# Nanobody designs against a gammaproteobacterial acylphosphatase

The surface covered in this work was a helical face of an acylphosphatase from unclassified Gammaproteobacteria, together with neighbouring strand and loop residues. The binder was a 119-residue nanobody (VHH), numbered sequentially along its chain rather than by an antibody convention.

Target: MGYEVTDATVALTGLIRGRVQGVLFWAETLARARKLGLKGWVKNTREGDVAVLLAGPEEDVRSMQNWLRSDPPLARVDSVELTECAPPACSGFEIRY

Starting nanobody: QVKLEESGGGLVQAGRSLRLSCAASEHLSSILIMGWFRQAPGKERESVAVILVEGGHTSYADSVKGRFTISRDNAKKTLYLQMNSLKPEDTAVYYCAALRISNVDYWSWGQGTQVTVSS

This is the structural model for those sequences.
């Protein structure tokens, strides 16, 4: 790529589809995102998916993305569809409703 | 890893109540999430109720909302599940589980306690 990321940060947002709703999946997502120091949020959608915004150092966001795709315990992840977005205003990682 | 020991299961008539307890081997402040899970014969293990230890936010499976209450006693290092208005479909082995702040890659699980609800 021909661009330079001086802060080495990226923000991705989108949907995780599958058997992913329930307190367990979004709680594990929250726990891991906070351990990695990411900013953003996780939320259950009315359609049965999980929506996320993940922001932070590219290495850490990629690590989180790979984890989501690896079928975390007690979930069945069919797809992870994340795209770049504007950085979030929030200062940490939170649950949204 | 945290050691978890469940108790309080048994045989009970539909419409009655039971209270499950789960003793943890360490202070709850080292735990991010605790919860109760259950598994009926031939079925997948499912979440019943969870609590974020910091802040106390709770979430329940739809099938138990209004009937079950998760709570904890930090001084006793114990997690509880109050199960009211029990139904035969609540019959299962109930497991306590915890996710430590220092190791979010896998859960610690108890041995389980059987709950059998007769009609």
């Amino acid at each position: 790529m021909g661009y330079e990321v001086t802060d080495a940060t990226v923000a991705l947002t989108g949907l995780i589809r599958g058997r992913v709703q329930g307190v367990l999946f979004w709680a594990e997502t929250l726990a891991r995102a906070r351990k990695l120091g990411l900013k953003g949020w996780v939320k259950n959608t009315r359609e049965g998916d999980v929506a996320v915004l993940l922001a932070g150092p590219e290495e850490d966001v990629r690590s989180m993305q790979n984890w989501l795709r690896s079928d975390p315990p007690l979930a069945r992840v069919d797809s992870v569809e994340l795209t770049e977005c504007a950085p979030p205003a929030c200062s940490g990682f939170e649950i949204r409703y | 890893q945290v050691k978890l020991e469940e108790s309080g299961g048994g045989l009970v008539q539909a419409g009655r109540s039971l209270r499950l307890s789960c003793a943890a081997s360490e202070h709850l402040s080292s735990i991010l999430i605790m919860g109760w899970f259950r598994q009926a014969p031939g079925k997948e293990r499912e979440s019943v109720a969870v609590i974020l230890v910091e802040g106390g936010h709770t979430s329940y499976a739809d099938s138990v909302k209004g009937r079950f209450t998760i709570s904890r006693d930090n001084a006793k290092k114990t997690l509880y599940l109050q199960m009211n208005s029990l139904k035969p479909e609540d019959t299962a082995v109930y497991y306590c589980a915890a996710l430590r702040i220092s190791n979010v890659d896998y859960w610690s699980w108890g041995q389980g306690t059987q709950v059998t609800v007769s009609s």

Every structure and every effect on binding described here came from computation, not experiment. Each design was built on the best one so far, the incumbent, and compared with it. Mutations always refer to the nanobody. The starting design could not be placed on the target with confidence.

## The CDR loops

Swapped into the incumbent, V104P in CDR3 left predicted binding essentially unaltered. The proline ring rested on the target's Ala31, but this small nonpolar contact brought no evident advantage, and valine stayed.

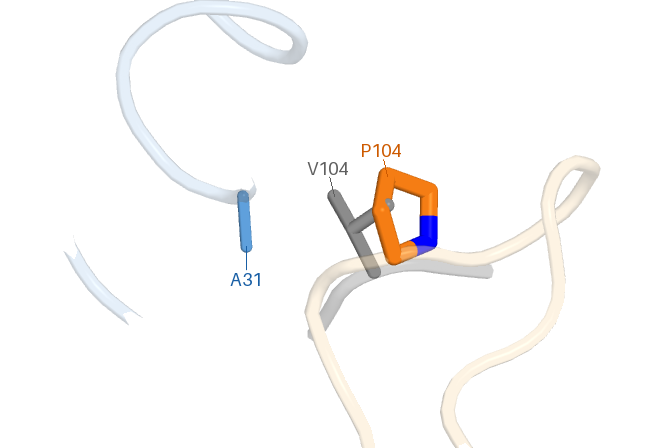
V104P beside target Ala31, with the old binder laid onto the new pose; in all close-ups the old side chain is gray, the new one orange and the target's residues blue. Only one of the repeated predictions is pictured each time, with dashes for its possible hydrogen bonds; the description keeps to bonds found in a majority of the models.

In the L99I+S102G+D105N variant, predicted recognition of the target was poorer. These CDR3 mutations moved a branch point, added backbone flexibility and removed a negative charge. With no reliable pose before or after, contacts could not explain the decline.

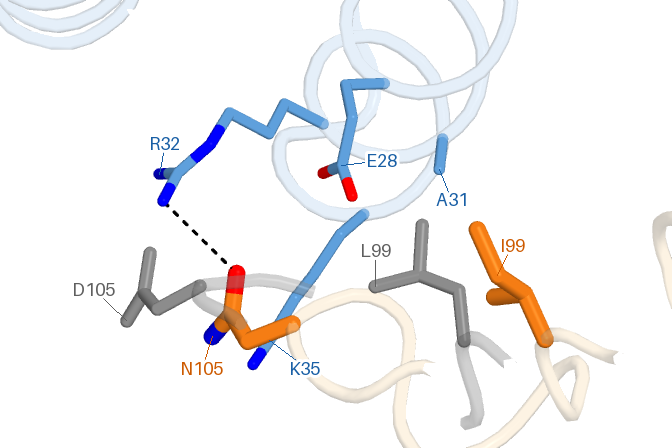
D105N and L99I, with target Glu28, Ala31, Arg32 and Lys35.

Once L32W+D105W was introduced, the nanobody became a weaker binder in the model. Large aromatic rings in CDR1 and CDR3 did not settle its placement, and neither mutation could be blamed individually.

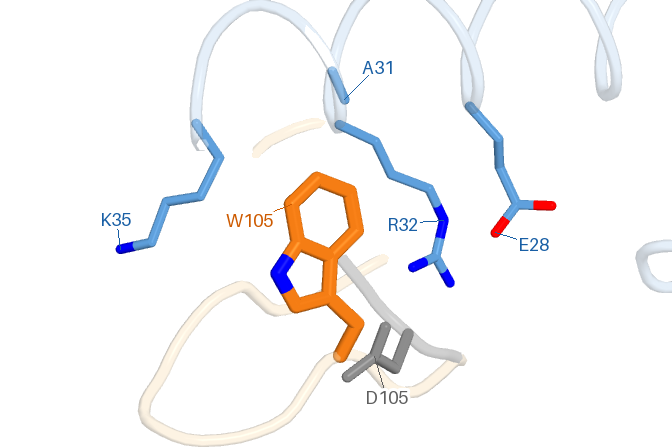
D105W, with target Glu28, Ala31, Arg32 and Lys35.

The modelled interface after L52G+S102T was plausibly less stable. CDR2 lost a hydrophobic side chain and CDR3 gained a methyl group, but the binding geometry remained too uncertain to suggest a cause.

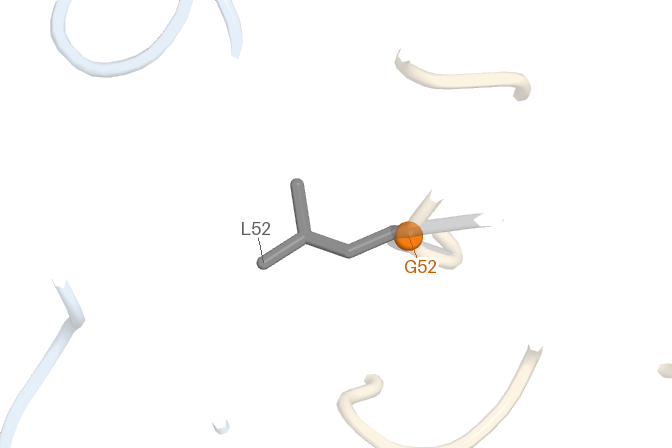
L52G, with the old binder laid onto the new pose and no target residue near enough to draw.

The L52I+L99I mutant was expected to bind about as well as the incumbent. Its Ile52 in CDR2 lay against the target's Leu30 and Ile95, a reasonable hydrophobic match, while Ile99 only grazed target Glu28. Neither mutation was kept.

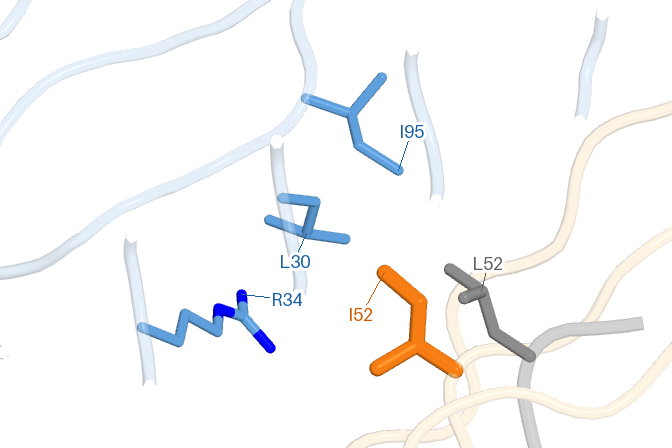
L52I, with target Leu30, Arg34 and Ile95.

With S102I, predicted affinity stayed roughly put. Exchanging a small polar CDR3 side chain for a hydrophobic one left the pose unresolved, and serine remained.

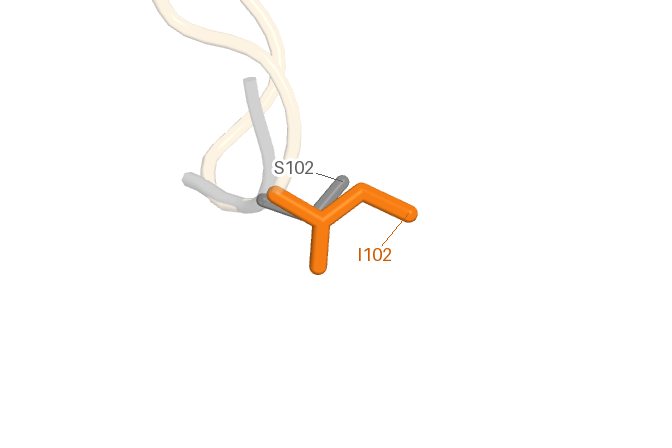
S102I, with no target residue close enough to draw.

The I33W+S59M change impaired predicted binding. It added bulk in CDR1 and removed a hydroxyl in CDR2, but no dependable contacts were available to show which mattered.

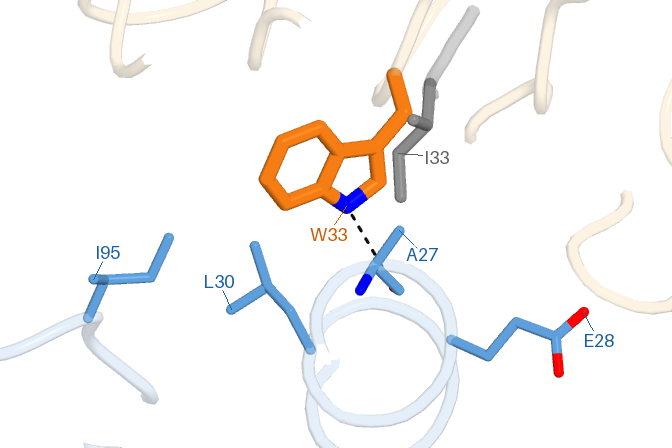
I33W, with target Ala27, Glu28, Leu30 and Ile95.

In the W107D variant, modelled recognition fell below the incumbent's. A small acid replaced a large aromatic in CDR3; with placement still uncertain, the reason for the loss was unclear.

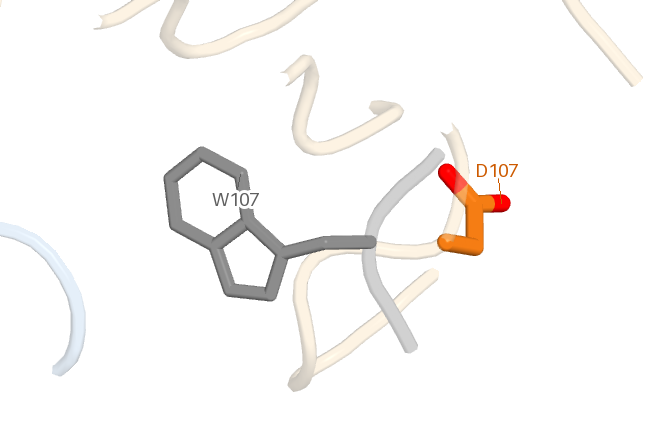
W107D, with the old binder laid onto the new pose and no target residue within drawing range.

Once L32Y was introduced into CDR1, the nanobody was predicted to be neither a tighter nor a weaker binder. The tyrosine touched the target's Ala31 without apparent benefit, so the starting sequence remained the incumbent.

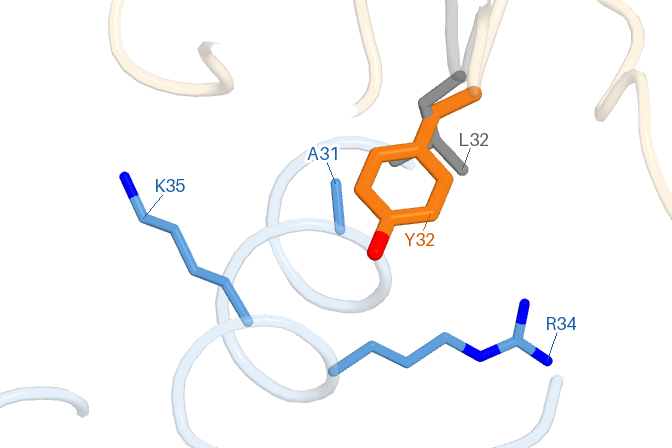
L32Y, with target Ala31, Arg34 and Lys35.

## CDR2 and the target surface facing it

The computed interface after G55N was plausibly more stable, and this design became the incumbent. Asn55 itself made no consistent contact with the target, so contacts did not explain the gain. Replacing a flexible glycine may have steadied CDR2, and the nanobody now had a pose that could be interpreted.

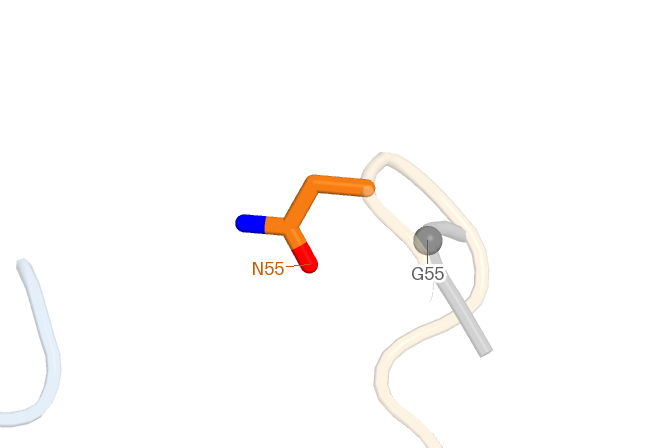
G55N, with no target residue near enough to be shown.

The H57Y mutant was expected to bind more avidly than the incumbent and was carried forward. The binder's His57 had packed against and hydrogen-bonded to target Tyr97. Tyrosine gave up that bond but spread across the target's Trp26, Ile95 and Tyr97. Its larger ring probably suited this aromatic and aliphatic patch, where helix meets strand.

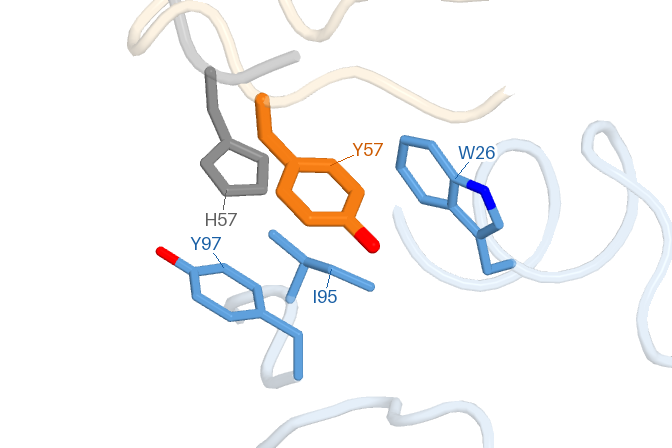
H57Y, with target Trp26, Ile95 and Tyr97.

With L52A+E54D+L99R, predicted affinity increased, and all three mutations were retained. In CDR3, Leu99 had only brushed target Ala31, whereas Arg99 formed a salt bridge with target Glu28. In CDR2, the shorter Asp54 preserved the salt bridge to target Arg34, and position 52 traded contact with target Leu30 for Trp26.

Elsewhere, the binder's Leu32 gained packing on the target's Leu30 and Arg34, and its Ile33 also reached Leu30, while its Trp107 lost a hydrogen bond to Glu28. The new charge pair and closer CDR1 packing were both plausible contributors, but no mutation was tested alone.

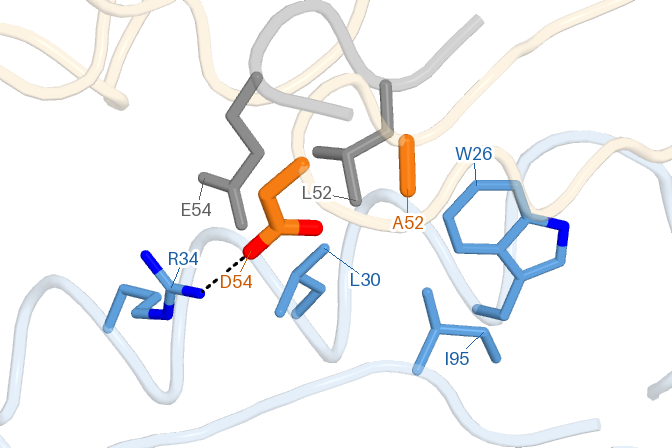
L52A and E54D, with target Trp26, Leu30, Arg34 and Ile95.

## CDR1 and CDR2 along the helix

Swapped into the incumbent, L32F sharply impaired predicted binding. Phenylalanine touched the same target residues as leucine: Leu30, Ala31 and Arg34. However, the binder's Ile33 lost its contact with Leu30, and hydrogen bonds disappeared between its Asn55 and the target Ile95 backbone, and between its Gly56 backbone and target Tyr97.

The ring may have shifted the nanobody enough to loosen CDR2. Tyrosine had been neutral here, but in a starting design with no well-defined fit to disturb. Leucine stayed.

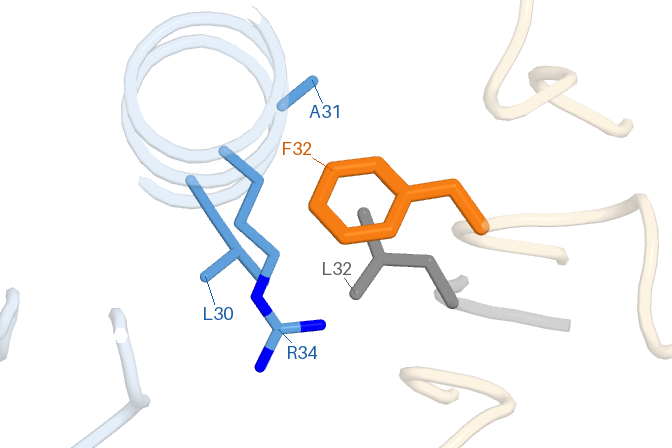
L32F, with target Leu30, Ala31 and Arg34.

In the S59K variant, predicted recognition was far poorer than in the incumbent. Ser59 in CDR2 had hydrogen-bonded to the target's Val23 backbone and to Trp26, while also packing against Trp26. With lysine, the complex no longer had a dependable pose. A long, charged side chain probably could not fit where the small hydroxyl had served, so serine was kept.

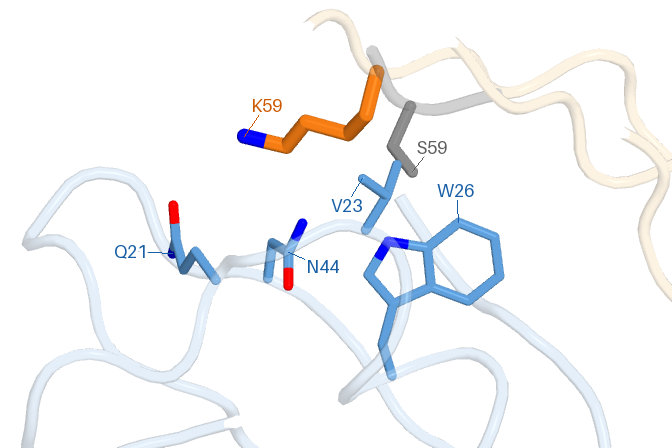
S59K, with target Gln21, Val23, Trp26 and Asn44.

## The charged helix residues and the neighbouring strand

Once D54Q+R99N+V104E was introduced, the nanobody became a much weaker binder in the model and was set aside. The incumbent's Asp54 and Arg99 had paired with the target's Arg34 and Glu28, and its Val104 had packed against target Ala31 and Lys35. The variant could not be placed reliably. Neutral amides cannot form salt bridges, which offered a likely explanation, although putting an acid at a packing position may also have contributed.

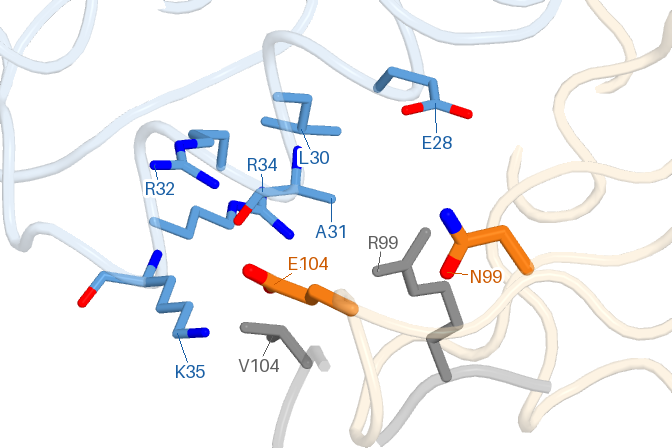
V104E and R99N, with target Glu28, Leu30, Ala31, Arg32, Arg34 and Lys35.

The modelled interface after N55L was plausibly far less stable. The incumbent's Asn55 had hydrogen-bonded to the backbone of target Ile95, and with leucine the pose became uncertain. Leucine is similar in size but has no polar group, suggesting that the amide mattered beside this strand. Asparagine was retained.

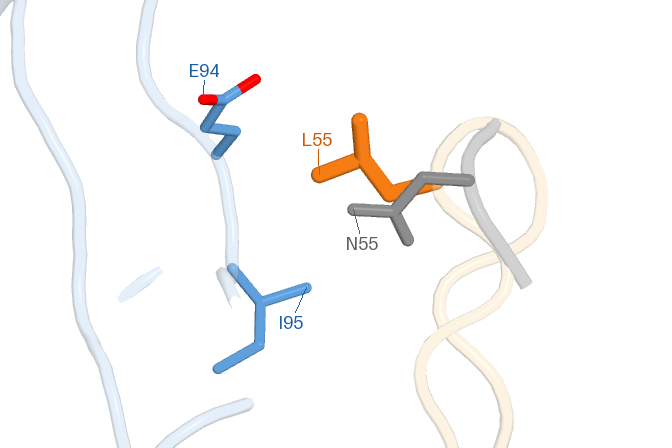
N55L laid onto the earlier design's pose, with target Glu94 and Ile95.

The V104L+Y106E mutant was expected to bind more avidly than the incumbent, and replaced it. In CDR3, Val104 had contacted the target's Ala31 and Lys35, while the longer Leu104 lay against Arg34 and Lys35, whose hydrocarbon stems can support nonpolar packing. Neither tyrosine nor glutamate at 106 held a steady contact, and the binder's Gly56 lost its backbone hydrogen bond to target Tyr97. Leucine offered the more direct explanation, but a contribution from Glu106, through charge or loop shape, could not be excluded.

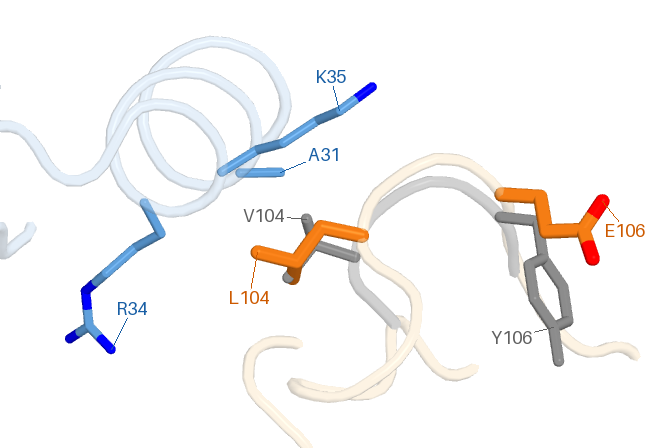
V104L and Y106E, with target Ala31, Arg34 and Lys35.

## The assembled interface

The best design carried L52A+E54D+G55N+H57Y+L99R+V104L+Y106E. Its predicted binding was far better than the starting nanobody's, though its modelled interface was only moderately confident.

Final nanobody: QVKLEESGGGLVQAGRSLRLSCAASEHLSSILIMGWFRQAPGKERESVAVIAVDNGYTSYADSVKGRFTISRDNAKKTLYLQMNSLKPEDTAVYYCAARRISNLDEWSWGQGTQVTVSS

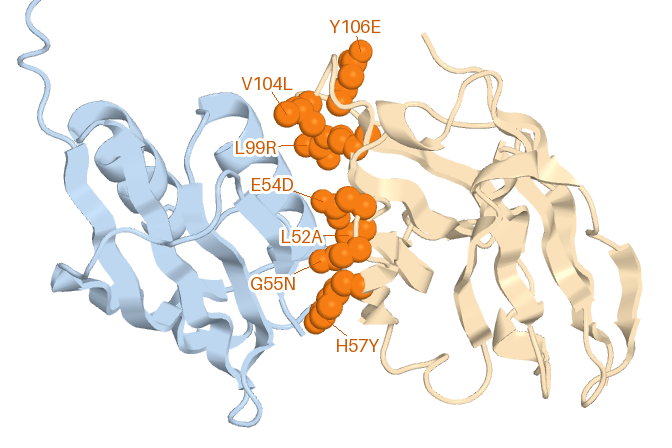
The final complex, with the target pale blue, the binder pale orange and side chains that differ from the start as orange spheres.

The predictions favored compact nonpolar side chains along the target's helix. The binder's Leu32 and Ile33 together covered Ala27, Leu30 and Ala31, while its Val50 and Ala52 met Trp26. Its framework residues Phe37 and Ser47, never mutated, packed against target Leu24.

Around that core, they favored complementary charges: binder Asp54 opposite target Arg34, Arg99 opposite Glu28, and Asp105 opposite Lys35, with binder Leu104 against the two basic side chains. These assignments were less certain, since those positions were only changed in combinations.

The clearest single-mutation evidence came from CDR2. The models preferred an amide at 55 for the target's Ile95 backbone, and a small hydroxyl at 59 for its Val23 backbone and Trp26. At 57 they preferred tyrosine, which in the final design packed against target Trp26, Ile95, Arg96 and Tyr97 and hydrogen-bonded to Asn44. In this pose, the predictions argued against an aromatic ring at 32, a nonpolar side chain at 55, a long charged one at 59 and, more tentatively, neutralizing 54 and 99 together.